User: The target is NosL from Halovivax: MGDEEEPDGPDDPSSDGSDVPYSAAANAIDDHPVDEPVMFTRSHQCPVCGMGPADYAGWACQLAHADGTGLFFESPGCLLAYVVVPRAHPTDAPIERTWFVDYAETELFDAADGYLVAETELENQHGPMSGSPVPFATRERAVAYVDDADHLGEDAIITMDDVDFELADFYRGNRMPDTPTATDD

The starting minibinder is: NKKEKIFRKMQDAGINELKKNHPEIYKKIVEKGFSDGEIFYMALLIRKADKEEIRKIVRKYLKQ

Co-folded model of the target and the binder:
Amino acid sequence: MGDEEEPDGPDDPSSDGSDVPYSAAANAIDDHPVDEPVMFTRSHQCPVCGMGPADYAGWACQLAHADGTGLFFESPGCLLAYVVVPRAHPTDAPIERTWFVDYAETELFDAADGYLVAETELENQHGPMSGSPVPFATRERAVAYVDDADHLGEDAIITMDDVDFELADFYRGNRMPDTPTATDD
Amino acid sequence: NKKEKIFRKMQDAGINELKKNHPEIYKKIVEKGFSDGEIFYMALLIRKADKEEIRKIVRKYLKQ
Repeated sequence: MGDEEEPDGPDDPSSDGSDVPYSAAANAIDDHPVDEPVMFTRSHQCPVCGMGPADYAGWACQLAHADGTGLFFESPGCLLAYVVVPRAHPTDAPIERTWFVDYAETELFDAADGYLVAETELENQHGPMSGSPVPFATRERAVAYVDDADHLGEDAIITMDDVDFELADFYRGNRMPDTPTATDD
Repeated sequence: NKKEKIFRKMQDAGINELKKNHPEIYKKIVEKGFSDGEIFYMALLIRKADKEEIRKIVRKYLKQ
């Protein structure tokens, strides 16, 4: 039986745990305002997992690139997986604004002004796709959340500036966008 | 399960707030056939919007 060699895929990281082709261009809109969130429909899909943000509207998030390219995600977990792999973005323009829904109140907020609770214990995960960081518009709300959990402390409260590949890999490593392979044309 | 019940209650509360505060807009949303998730998210967009922003939302998403 050999562990015989698959000819393709040796250039990819061992974490190409998604066999889904990178789909951000197909799921992007091109007229997203850079300074305000917009409505999505049931036809929009998360580029990372394919689930509809409308099916998880209380977790849904969106972002706009500076050139008006916009994407929608069913939860912050998938958004993190997108933002940490800029090579896989459908545009070279930087991400300009990102919006989450506050977990404690029903309100949209600018992710740059807010907080995430990085709950990394599997048995305590909340949200779509077996878990997501939990978004809060204010630190006070994030503190209340961790204070209510016996095994969390304030060190679980992070900002978007603290997001890195390792965190995104924890939540969505099996679905993270890969770098484009050599294209067939 | 418990997570699904909490999620549904939050969604229902947001939709009910829209019905209460903007009944004519809610009526238009229902006429367009939006799902409960879509209604909830539109309610989030409207919640903090001023009158001009709400007018833009109605024109863009609910007109005709």

Expert: All structures and effects here are computed predictions, without experimental confirmation.

User: The first design combines Y41F and K60M. Binder Y41, in helix 3, rests against target M39, F40, A60 and L108 and hydrogen-bonds to Q62; binder K60 has no steady contact. Does complementarity improve?

Expert: No, predicted binding worsens sharply, and no reliable complex emerges. Losing the hydroxyl that reaches target Q62 may be responsible, though K60M could contribute.

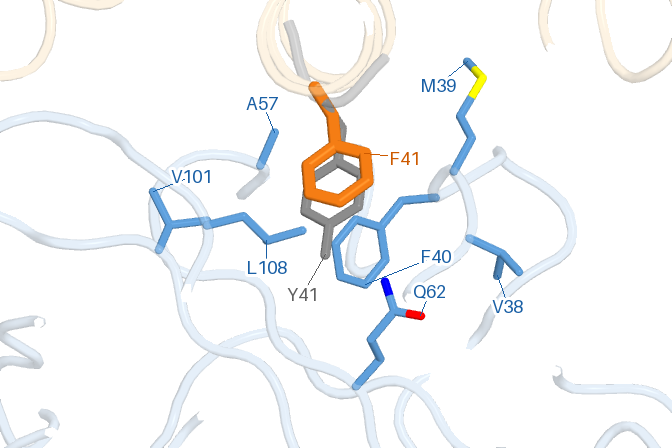
Y41F near target M39, F40 and Q62, with the old side chain gray, the new orange and target residues blue. Dashes in these pictures mark polar contacts in a single prediction; the text goes by what most predictions agree on, which may be fewer bonds.

User: Take E38Y with Y61Q. Binder E38 forms a salt bridge and backbone hydrogen bond with target R42, while binder Y61, in helix 4, touches target M39 and bonds to its backbone. Is affinity gained or lost?

Expert: Predicted affinity falls steeply, leaving the pose uncertain. Tyrosine cannot replace the negative charge and glutamine lacks an aromatic face, so either loss could matter.

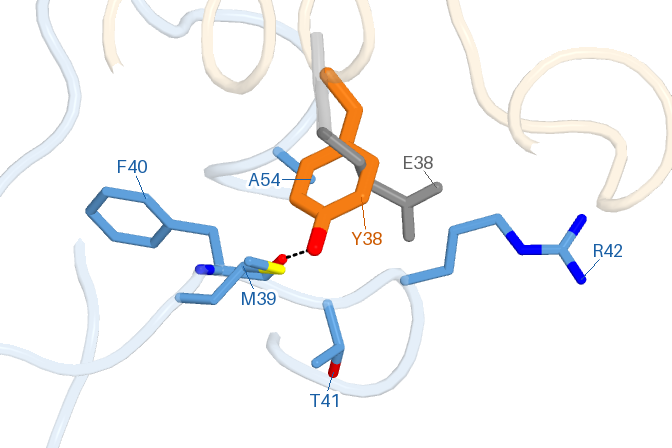
E38Y near target M39, T41 and R42.

User: Would K3G with Y41F destabilise the complex? Binder K3, in helix 1, touches target H126 and bonds to the backbone of Q125; binder Y41 bonds to target Q62.

Expert: Yes, it is likely much less stable. Binder G3 only grazes the target. Binder F41 still meets target M39, F40 and L108 but cannot bond to Q62. Both mutations remove hydrogen bonds, and glycine may also loosen the helix.

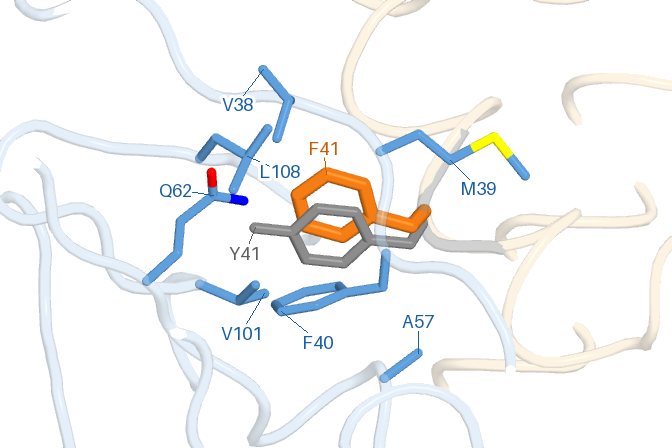
Y41F near target V38, Q62 and L108.

User: Does E17S with M42Y retain, exceed or fall short of the baseline, the best design so far? Binder E17 brushes target T106, and binder M42 lies against target M39.

Expert: It falls far short in the prediction. Binder S17 has no steady contact and Y42 still meets target M39, but binder G33 loses its bond to target R42, and binder Y41 leaves target A60. The bulkier ring may displace its neighbours.

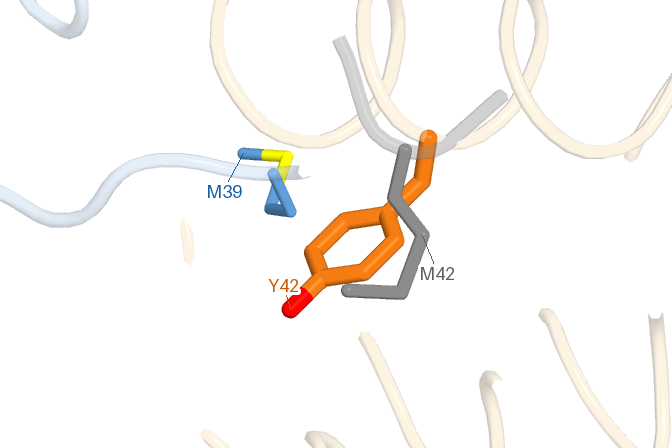
M42Y beside target M39.

User: Would Q11K with L44A help engagement? Binder Q11 grazes target A57, while binder L44 sits against target V101, T106 and L108.

Expert: No, it should hinder engagement severely, and no dependable pose is found. Alanine probably leaves that largely hydrophobic patch unfilled, although Q11K is not tested separately.

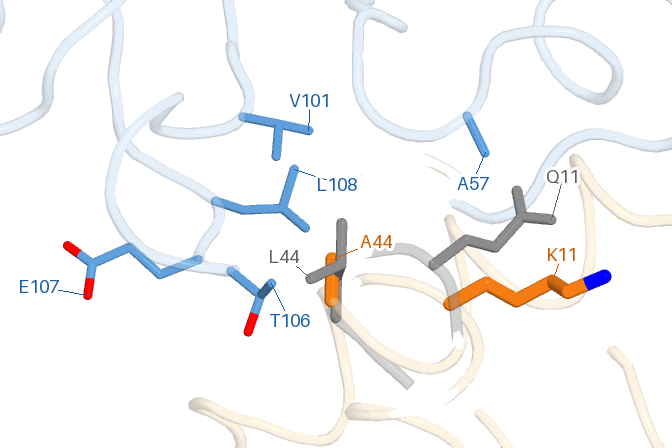
L44A and Q11K on the baseline's pose, near target A57, V101 and L108.

User: Is F7W with Y41D neutral? Binder F7, in helix 1, contacts target Y56, G58 and W59; binder Y41 covers target M39, F40, A60 and L108.

Expert: No, it is predicted to be highly detrimental, with no settled binding mode. Aspartate would put a charge among nonpolar side chains, and tryptophan may be too large for its site.

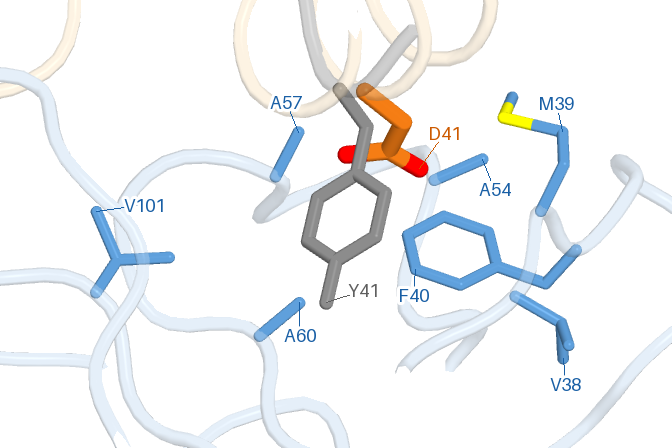
Y41D on the baseline's pose, near target M39, F40 and A60.

User: Do F7M and M10K improve complementarity? In helix 1, binder F7 meets target Y56, G58 and W59, and binder M10 meets target G58 and T106.

Expert: Yes, predicted binding improves, and this pair enters the baseline. Binder M7 contacts target G58, W59 and Y103, while binder K10 hydrogen-bonds to the backbones of target D102 and Y103. Lysine's amine suits backbone carbonyls, and flexible methionine may make room for it, but their contributions cannot be separated.

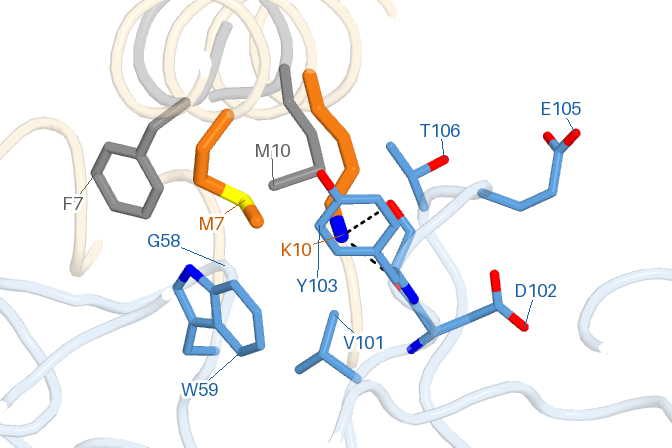
M10K and F7M near target W59, D102 and Y103.

User: Does S35W with R47T gain or lose affinity? Binder S35, in a loop, skims target R42; binder R47, in helix 3, bonds to the side chain and backbone of target T106.

Expert: It loses a great deal of predicted affinity. Binder W35 leans on target R42, but binder T47 has no steady contact, and binder Y41 slips off target A60 and V101. Threonine is probably too short to reach target T106.

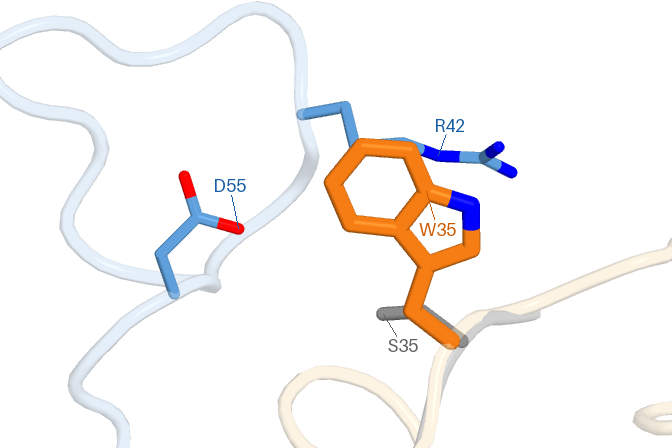
S35W near target R42 and D55.

User: Would G37F with L44T destabilise the complex? Binder G37 lightly touches target A54 and A57; binder L44 covers target V101, T106, E107 and L108.

Expert: Yes, severe destabilisation is likely, and the binder cannot be placed with confidence. Phenylalanine may collide with the target helix, while threonine, like alanine earlier, offers less hydrophobic surface than leucine.

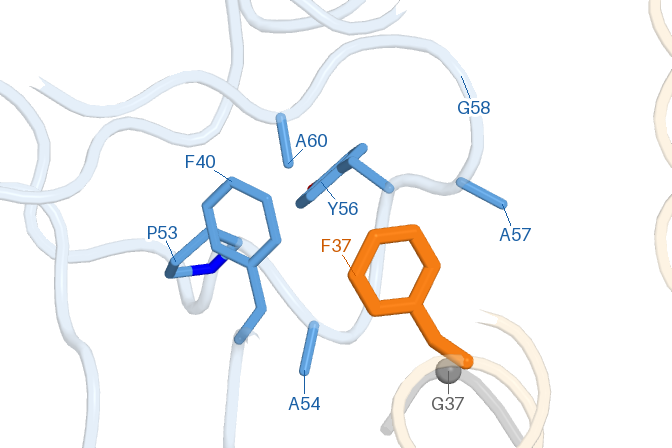
G37F near target A54, A57 and G58.

User: How does L45H with R47E compare with the baseline? Binder L45 nestles against target P37, V38, M39 and L108, and binder R47 bonds to target T106.

Expert: It falls well short in the prediction, without a trustworthy pose. Histidine brings polarity to a greasy patch, while glutamate cannot donate arginine's hydrogen bonds and may repel target E107.

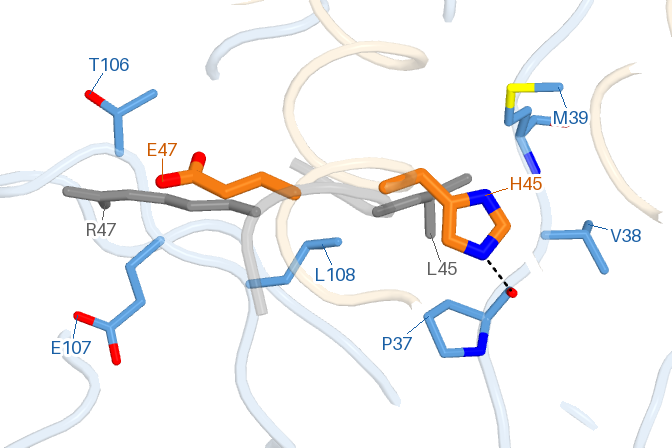
L45H and R47E near target M39, T106 and E107.

User: Would R47K with K56E help engagement? Binder R47 touches and hydrogen-bonds to target T106; binder K56, in helix 4, has no steady contact.

Expert: Yes, it should help, and both mutations join the baseline. Binder K47 keeps both bonds to target T106, while binder E56 stays clear of the target. Binder K48 picks up target P37 but leaves E107. The retained bonds suggest why lysine fits, though the contacts do not explain the gain.

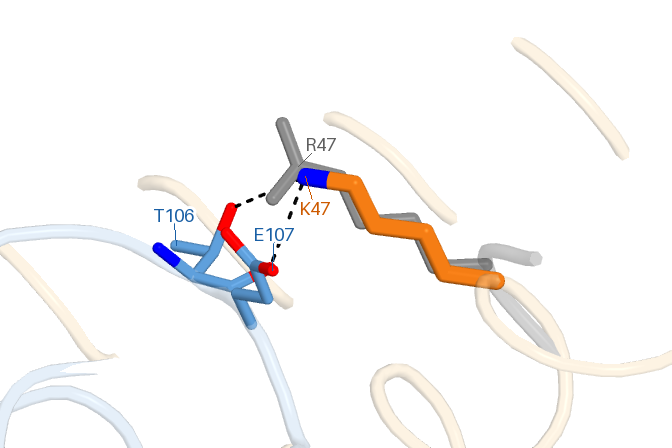
R47K near target T106 and E107.

User: Is L45F with K48Q neutral? Binder L45 contacts target P37, V38, M39 and L108; binder K48 touches target P37 and L108.

Expert: No, it is predicted to be detrimental. Binder F45 keeps the same partners and Q48 bonds to the backbone of target L108. However, binder K47 loses its bond to the target T106 backbone, and binder Y41 leaves target A60. The larger ring may shift helix 3.

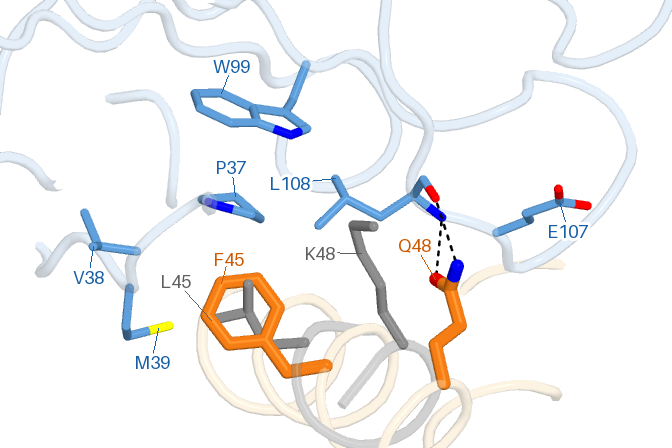
L45F and K48Q near target P37, E107 and L108.

User: Do N21K and L45F improve complementarity? Binder N21 has no steady contact, while binder L45 occupies the patch around target M39 and L108.

Expert: No, modelled binding worsens greatly. Binder K21 remains out of contact and F45 meets the same patch, but binder K10 loses a bond to the target G58 backbone. Suspicion again falls on phenylalanine, although the contacts do not explain why this drop is larger.

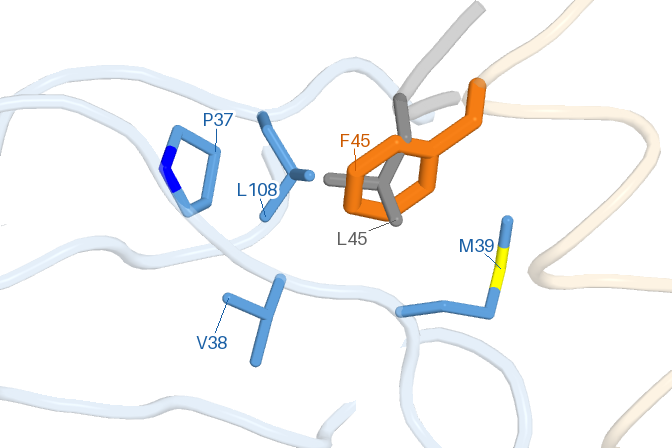
L45F near target P37, V38, M39 and L108.

User: Does F34W with K48Q gain or lose affinity? Binder F34, in a loop, grazes target R42; binder K48 rests on target P37 and L108.

Expert: Neither: predicted affinity is about the same, and the baseline stays. Binder W34 reaches target M39, and binder Q48 bonds to the backbone of target L108. Both seem tolerated, unless their effects cancel, which points toward L45F as the problem in the earlier pairing with K48Q.

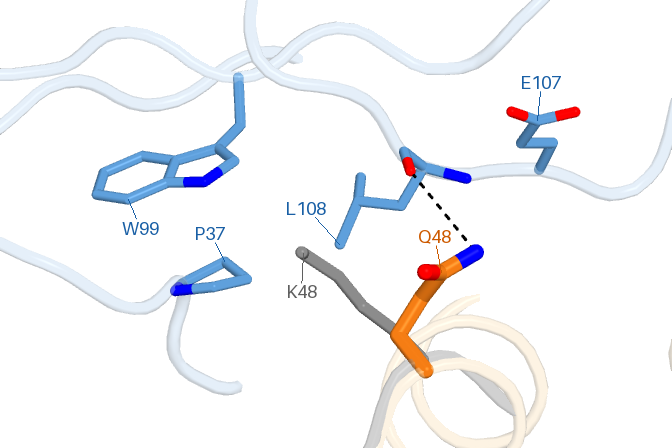
K48Q near target P37, E107 and L108.

User: Would M42F with L45F destabilise the complex? Both binder residues touch target M39, and binder L45 also meets target P37, V38 and L108.

Expert: Yes, it is likely destabilised. Both rings keep those partners, but binder E38 leaves target A54 and binder K48 leaves target P37. Crowding is plausible, since every design with an aromatic at either position fares worse.

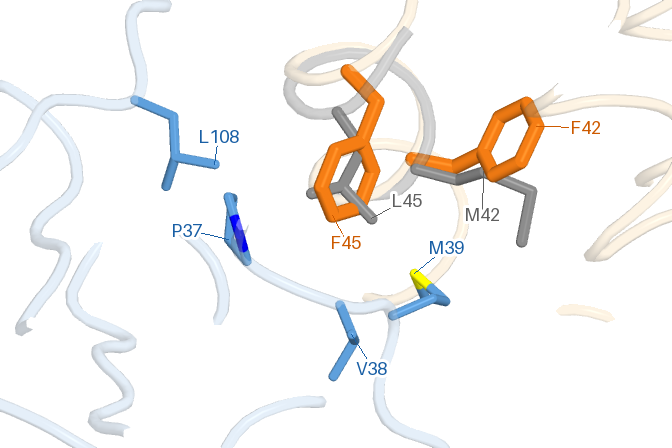
L45F and M42F near target P37, M39 and L108.

User: Which design is best overall?

Expert: The baseline carrying F7M, M10K, R47K and K56E, predicted to bind far better than the start: NKKEKIMRKKQDAGINELKKNHPEIYKKIVEKGFSDGEIFYMALLIKKADKEEIREIVRKYLKQ

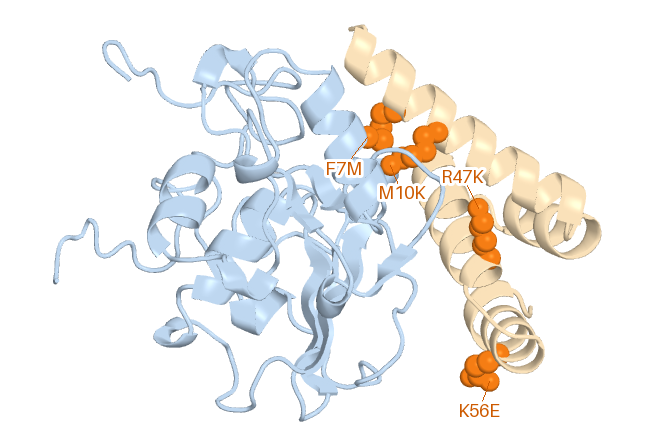
The final complex, with the target pale blue, the binder pale orange and mutated side chains as orange spheres.

User: What does this target want from a binder?

Expert: The predictions favor a hydrophobic face on binder helix 3, bordered by polar anchors, though paired mutations make each preference an inference. Binder Y41 covers target M39, F40 and L108 while bonding to Q62. Leucines at binder 44 and 45 fill the patches around target V101 and P37, and binder M42 and Y61 rest on target M39.

At the edges, the predictions favor binder E38 opposite target R42, and a long hydrogen-bond donor at binder 47, such as lysine, for target T106. In helix 1, they favor binder M7 against target W59 together with binder K10 reaching the backbone of target D102 and Y103. Binder 34 and 48 appear more forgiving.

They disfavor replacing binder Y41 or E38, shrinking L44, putting short or acidic residues at 47, and adding rings at 37, 42 or 45.